Interviewer: The target is the RelE toxin of an alphaproteobacterial RelEB toxin-antitoxin system: MVERLVTVVETAQFLRRAKAVGLADAERAELVTALASDPAAGVPLGGGLYKMRFGRPGGGKSGGWRVLHFYRRQDLPVFLLSVFGKNEKANISTAERAALISLCDLIAEAYGRRA

The starting binder is a nanobody, numbered sequentially along its chain: QVQLQESGGGLVQAGGSLRLSCAASGRDSNFNAMGWFRQAPGKEREFVAAVTWSGFYKYYADSVKGRFTISRDNAKNTVFLQMNSLKPEDTAVYYCAGRNVTVTGGSKTSSSYWGKGTQVTVSS

A model of the two together, with the target as the first chain:
């Protein structure tokens, strides 16, 4: 595992959602470590968006969480965008997907312009 | 034709507040995401904040977190930037941007539109 390759950024929205769905500090640290090692984890939604399952069976909340993150290239940070509990809709409409990709493009311009 | 019109800039003392507005008009002006960038004299343009059409997903540059709040009113097709606790280093021309994206087979088609900018000057 080469942990120095990818930086993981926890967005404010992700942190608010984590609190709301009971994703505690220990689970957040494990998630950050997992994504730093495998930033393309989960199901690609296009444009650099991914949806992944996260959580230990029987280790916390019943079932796992679903995590939405952005990853495009190793020279850009991974962005943790949101997290959903087991009883929440984790499906993203076509319109919301386009919106999130558009948001991430704006964010990526801030990082890519220096590279 | 899409037009973005910023307003609300001006001169303010350090510690003060301003609220910028950006009204979008024209065909296809319902952007997937909108945001603000700024450029100070002699510096490169930098990202300030962005928000999706729903308002659910927002992102801020580290330099403005906790001081600036982005929001939008889709009925008026307008995005706002509430700027509090202003500092002299916030002095810049602020530009509104709108972005749409279509993704097909790993490729994307995108369009970006920019306003003319509004001057914000923060005096010490």
């Amino acid at each position: 595992m080469v942990e120095r390759l990818v930086t993981v950024v926890e967005t404010a929205q992700f942190l608010r959602r984590a609190k709301a769905v009971g994703l505690a500090d220990a689970e957040r640290a494990e998630l950050v470590t997992a994504l730093a090692s495998d930033p393309a984890a989960g199901v690609p939604l296009g444009g650099g968006l991914y949806k992944m399952r996260f959580g230990r069976p029987g280790g916390g909340k019943s079932g796992g969480w679903r995590v939405l993150h952005f990853y495009r290239r190793q020279d850009l940070p991974v962005f943790l965008l949101s997290v959903f509990g087991k009883n929440e809709k984790a499906n993203i409409s076509t319109a919301e997907r386009a919106a999130l990709i558009s948001l991430c493009d704006l964010i990526a311009e801030a990082y890519g312009r220096r590279a | 034709q899409v037009q973005l019109q910023e307003s609300g800039g001006g001169l303010v003392q350090a510690g003060g507040s301003l609220r910028l507005s950006c009204a979008a008009s024209g065909r296809d002006s319902n952007f997937n995401a909108m945001g603000w960038f700024r450029q100070a004299p002699g510096k490169e343009r930098e990202f300030v904040a962005a928000v999706t059409w729903s308002g659910f997903y927002k992102y801020y540059a580290d330099s403005v977190k906790g001081r600036f709040t982005i929001s939008r009113d889709n009925a008026k097709n307008t995005v706002f930037l509430q700027m509090n606790s202003l500092k002299p280093e916030d002095t810049a021309v602020y530009y509104c941007a709108g972005r749409n994206v279509t993704v097909t087979g790993g490729s994307k088609t995108s369009s970006s539109y920019w306003g003319k900018g509004t001057q914000v000057t923060v005096s010490s």

Where do they meet?

Designer: Mainly along a target helix bearing Leu103, Leu106 and Ile107, which the binder grips with its three CDR loops and framework. All structures and outcomes here are predicted, not measured, so real binding may differ.

Interviewer: The starting design is our reference. A33E changes a CDR1 alanine lying against target Ser102 and Leu103. I only have budget for predicted improvements. Does it qualify?

Designer: It doesn't; predicted binding drops sharply, with no reliable pose. This spot probably lacks room for a charged side chain.

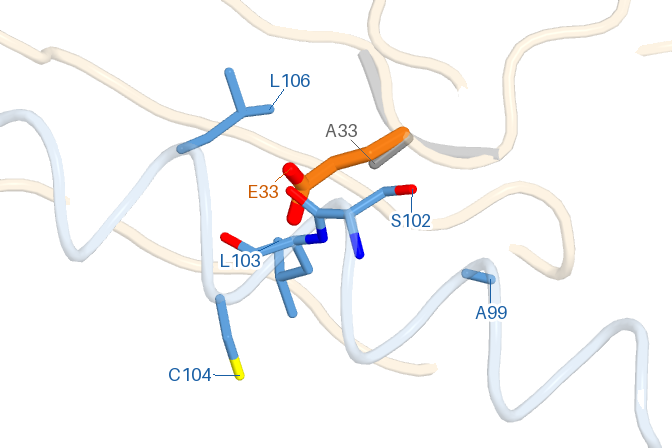
A33E near target Ser102 and Leu103, with the old side chain gray, the new orange and target residues blue. Dashes in these pictures mark polar contacts in a single prediction; some don't hold up in repeat predictions, and the text doesn't count them.

Interviewer: Classify N32D with Y57L and Y59K. Binder Asn32 hydrogen-bonds to target Ser102. In CDR2, Tyr57 touches target Gln13 and Leu100, while Tyr59 touches target Phe79 and Ile107 and hydrogen-bonds to Tyr111.

Designer: Strongly affinity-reducing, by prediction. No convincing complex forms. Losing two aromatic rings may be responsible, but the changes aren't separated.

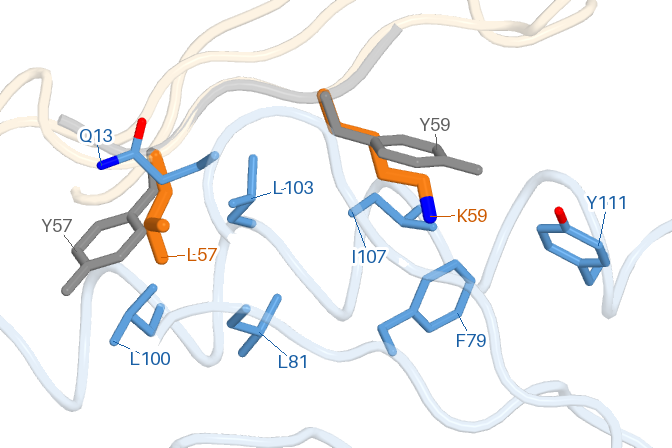
Y57L and Y59K near target Gln13, Phe79, Leu100 and Ile107.

Interviewer: Does Y59R alone, replacing that same tyrosine, render the binder less effective?

Designer: Yes, far less in the prediction, which finds no dependable pose. The hydrophobic patch there probably suits a charge poorly.

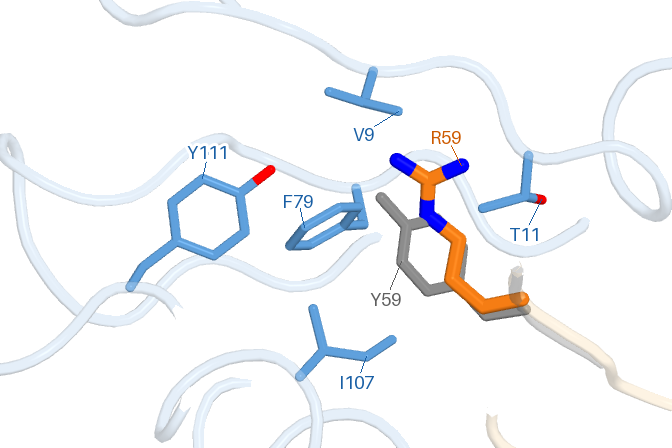
Y59R near target Phe79, Ile107 and Tyr111.

Interviewer: N32F replaces the asparagine beside target Ala98, Ala99 and Ser102, and V51I a CDR2 valine grazing target Leu103. Should this variant bind worse?

Designer: No, it's predicted to match the reference. Binder Phe32 keeps both alanine contacts without the hydrogen bond, suggesting that bond is dispensable. Ile51 remains peripheral.

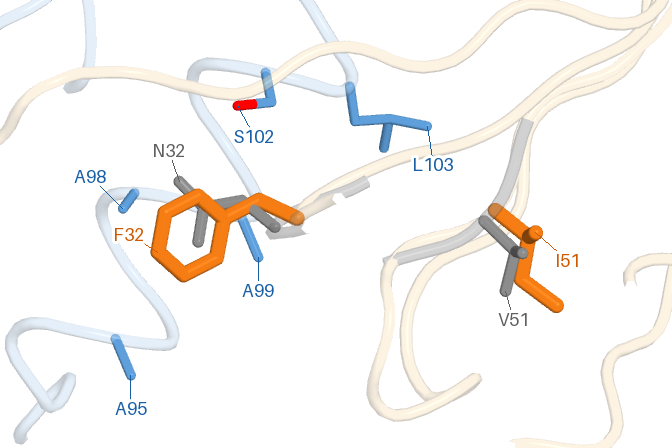
N32F and V51I near target Ala98, Ala99, Ser102 and Leu103.

Interviewer: In what direction would N100R move binding? That CDR3 asparagine only brushes target Ser102.

Designer: Predicted binding stays put. Arginine makes the same glancing contact, apparently finding no partner.

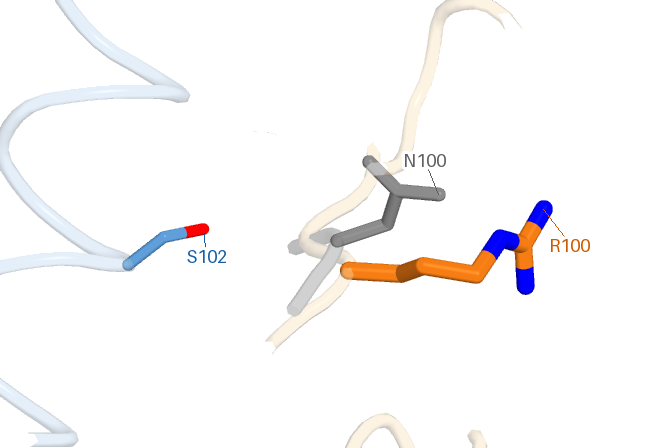
N100R near target Ser102.

Interviewer: Does G106L fit my budget? This CDR3 glycine has no lasting target contact.

Designer: It qualifies; predicted binding goes up, making this the reference. Leucine reaches target Pro44, probably adding hydrophobic contact at the site's edge. Binder Tyr59 also gains target Val9.

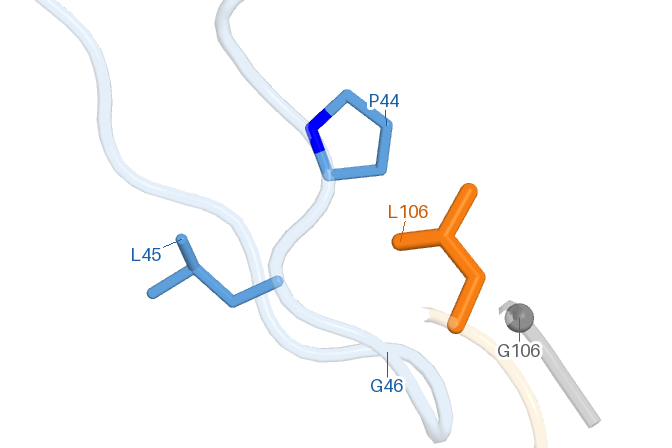
G106L near target Pro44, Leu45 and Gly46.

Interviewer: Classify F31L with F56E. CDR1's Phe31 makes no consistent contact, while CDR2's Phe56 rests on target Gln13.

Designer: Affinity-enhancing in the prediction, so both carry forward. Binder Leu31 stays clear, while Glu56 hydrogen-bonds to target Gln13, despite the like charge of target Glu96 nearby. That bond may help, though neither change is isolated.

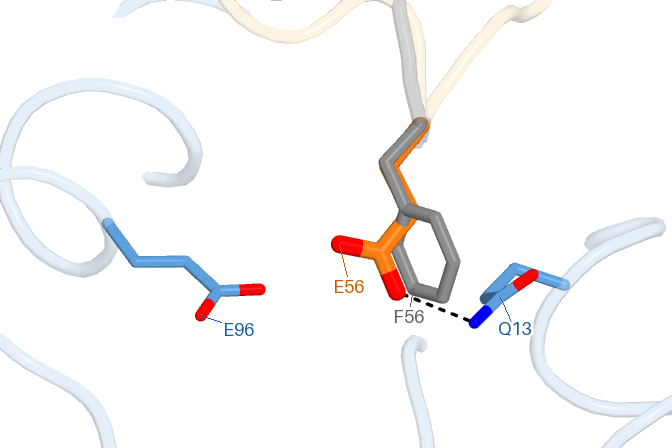
F56E near target Gln13 and Glu96.

Interviewer: Does Y59F render the binder less effective? The tyrosine now touches target Val9, Phe79 and Ile107.

Designer: Yes, the prediction is weaker. Phenylalanine trades target Phe79 for Thr11, and binder Phe47 loses target Leu106. The hydroxyl may help seat the ring.

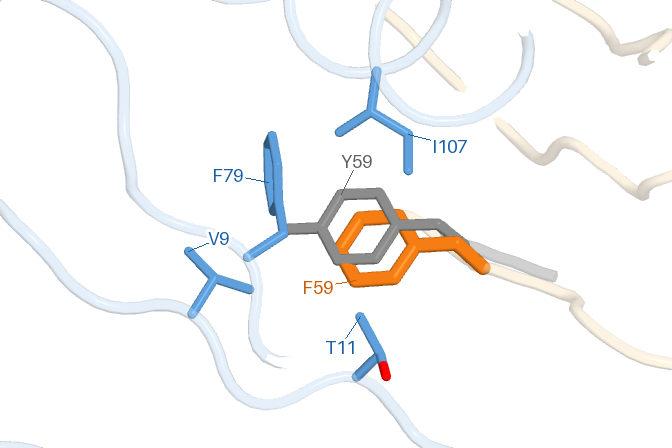
Y59F near target Val9, Thr11, Phe79 and Ile107.

Interviewer: Should Y57R with Y59L and L106R bind worse? Binder Tyr57 touches target Gln13, Leu81 and Leu100 and hydrogen-bonds to Glu96. Tyr59 covers its usual patch, and binder Leu106 meets target Pro44 and Gly46.

Designer: Yes, much worse by prediction, with no credible pose. Three hydrophobic contacts are altered together, so the blame can't be divided.

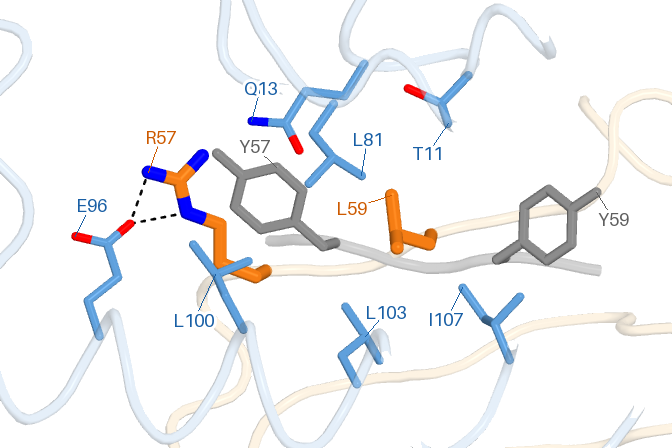
Y57R and Y59L near target Gln13, Leu81, Leu100 and Ile107.

Interviewer: Which way would R99K move binding? This CDR3 arginine forms salt bridges with target Asp105 and Glu109.

Designer: Neither way, in the model. Lysine keeps only the Glu109 bridge but still lies along the helix, so either long, positive side chain seems adequate.

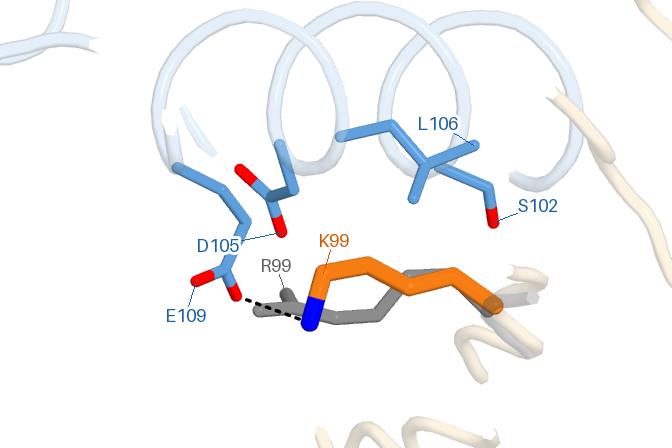
R99K near target Asp105 and Glu109.

Interviewer: Does A50V with N100K earn its cost? CDR2's Ala50 touches target Leu106, and binder Asn100 skims target Ser102.

Designer: It doesn't; predicted binding goes down. Valine adds target Leu103 and Ile107, but binder Phe47 loses target Leu106, and Lys100 stays marginal. Crowding by valine is plausible, though unproven.

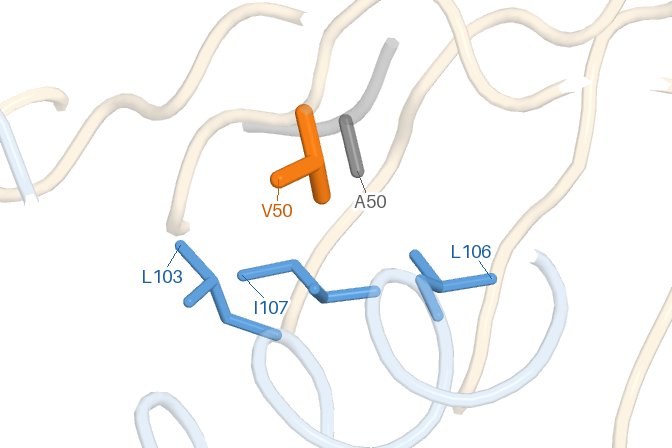
A50V near target Leu103, Leu106 and Ile107.

Interviewer: Classify S112R, at a CDR3 serine with no stable contact.

Designer: Predicted neutral. Arginine forms a salt bridge with target Glu109, but binder Phe47 and Tyr57 each lose an interaction. Binder Arg99 already pairs with that glutamate, so another partner may add little.

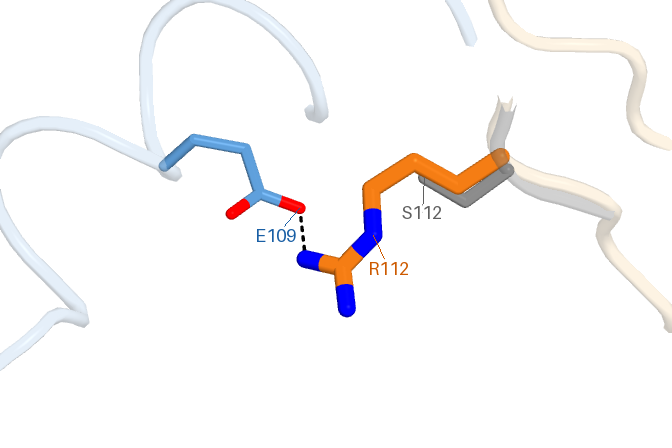
S112R near target Glu109.

Interviewer: Does N32D with V101A make the binder less effective? Binder Asn32 still bonds to target Ser102, and CDR3's Val101 touches target Ile101 and Ser102.

Designer: No; equally effective, as modelled. Binder Asp32 retains only target Ala98, while Ala101 touches target Ala98 and Ile101 and bonds to Ser102 through its backbone. Losses and gains may cancel.

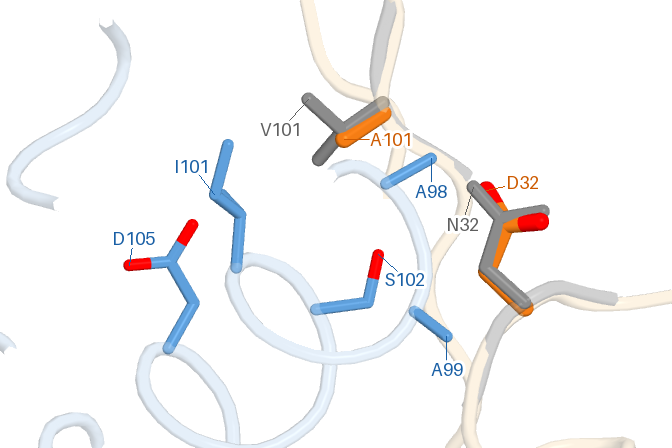
N32D and V101A near target Ala98, Ile101 and Ser102.

Interviewer: Should R99Y with K108Y bind worse? Both CDR3 residues pair with target Asp105, and binder Lys108 also sits by target Gly47 and Arg72.

Designer: Yes, far worse in the prediction, leaving no trustworthy pose. Removing both of the aspartate's positive partners while adding bulky rings could explain it.

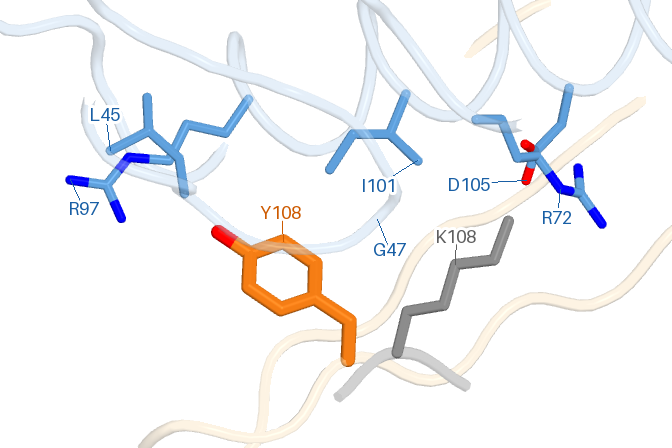
K108Y near target Gly47, Arg72, Ile101 and Asp105.

Interviewer: Where would N32Q with E56H and L106W move binding? The old residues contact target Ser102, Gln13 and Pro44, respectively.

Designer: Downward, by prediction. Binder Gln32 preserves its contacts, but His56 loses the hydrogen bond and Trp106 only grazes target Pro44. Those two losses are the likelier causes.

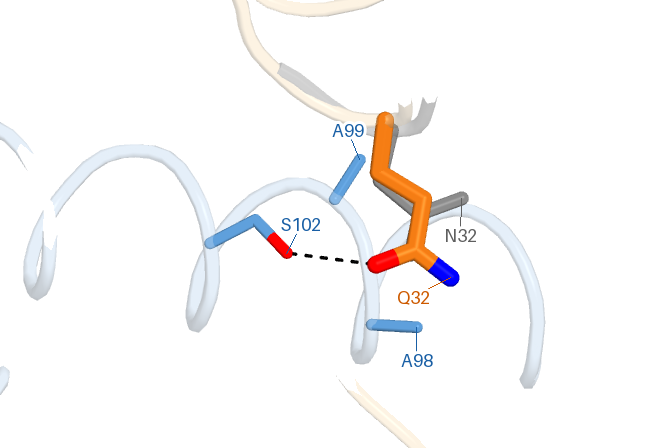
N32Q near target Ala98, Ala99 and Ser102.

Interviewer: Does N32R with K108V and S112D make my budget? Binder Asn32 bonds to target Ser102, Lys108 sits between target Asp105 and Arg72, and Ser112 is free.

Designer: It qualifies; predicted binding rises, and this becomes the reference. Binder Arg32 extends to target Ala95. Val108 gives up a salt bridge but touches target Gly47 and Ile101, and removes a positive charge near Arg72. Binder Asp112 makes no steady contact. Better packing and less repulsion may both contribute, but no single change can take the credit.

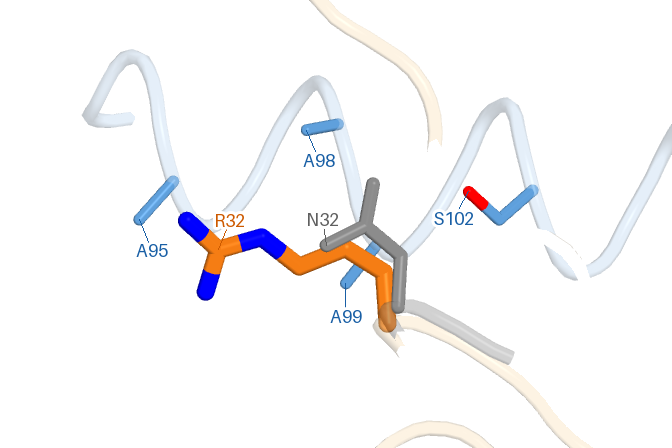
N32R near target Ala95, Ala98, Ala99 and Ser102.

Interviewer: Classify A33N with E56Y. Binder Ala33 still lies against target Ser102 and Leu103, and Glu56 bonds to target Gln13.

Designer: Strongly affinity-reducing in the model, with no settled pose. The earlier A33E result points toward crowding at 33, though losing the hydrogen bond could contribute.

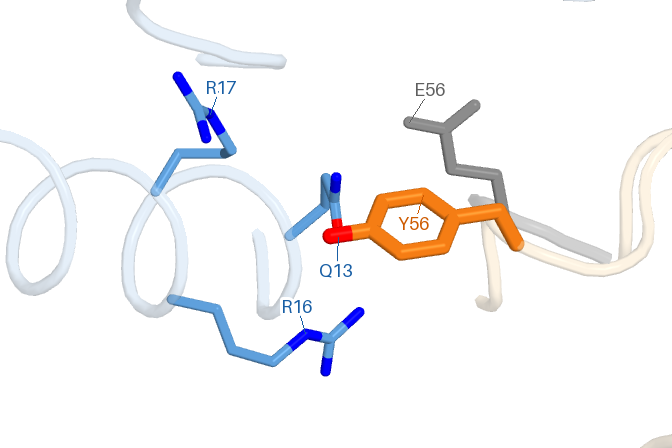
E56Y near target Gln13, Arg16 and Arg17.

Interviewer: Does G35H with T52K and G105S render the binder less effective? CDR2's Thr52 touches target Ala99 and Leu103. CDR1's Gly35 grazes target Leu106, and CDR3's Gly105 skims target Leu45 and Arg97.

Designer: Yes, far less by prediction, without a reliable pose. Histidine and lysine may be too large and polar for the helix's hydrophobic face.

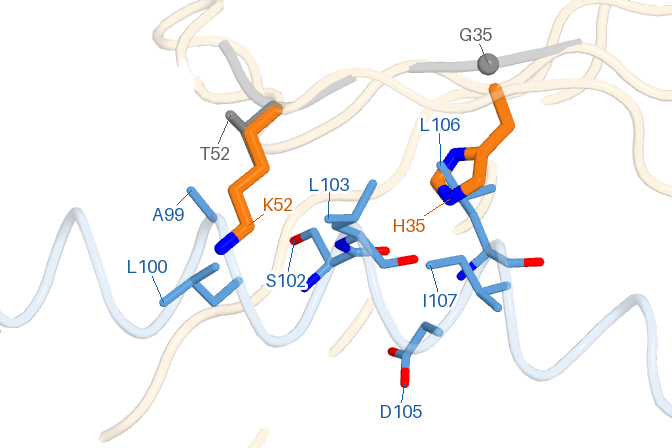
G35H and T52K near target Ala99, Leu103 and Leu106.

Interviewer: Which design comes out best?

Designer: The one carrying F31L, N32R, F56E, G106L, K108V and S112D, predicted to bind far better than the start: QVQLQESGGGLVQAGGSLRLSCAASGRDSNLRAMGWFRQAPGKEREFVAAVTWSGEYKYYADSVKGRFTISRDNAKNTVFLQMNSLKPEDTAVYYCAGRNVTVTGLSVTSSDYWGKGTQVTVSS

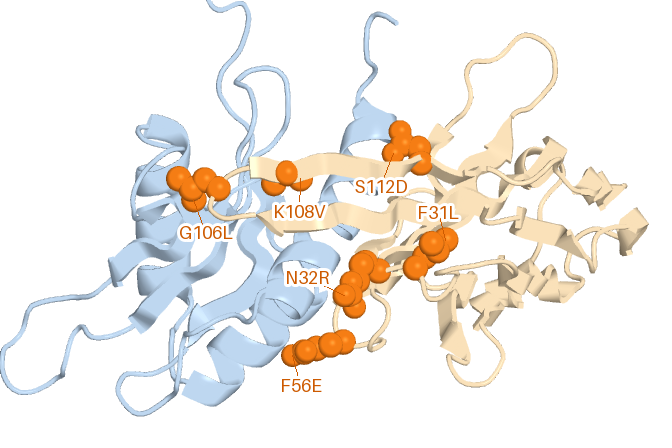
The final complex, with the target pale blue, the binder pale orange and side chains differing from the start as orange spheres.

Interviewer: What does this target want from a binder?

Designer: The predictions favor close cover of target Leu103, Leu106 and Ile107, using binder Phe37 and Phe47 alongside small residues at 33, 50 and 52. They favor tyrosines at binder 57 and 59 over the neighboring hydrophobic patch, and arginine or lysine at 99 facing target Asp105 and Glu109.

Around the edges, they favor leucine at binder 106 and, as parts of combined changes, glutamate at 56, arginine at 32 and valine at 108. Binder positions 32 and 100 appear tolerant. The predictions argue against replacing Tyr59, putting bulk or charge against the helix's hydrophobic face, or counting on an extra salt bridge to help by itself.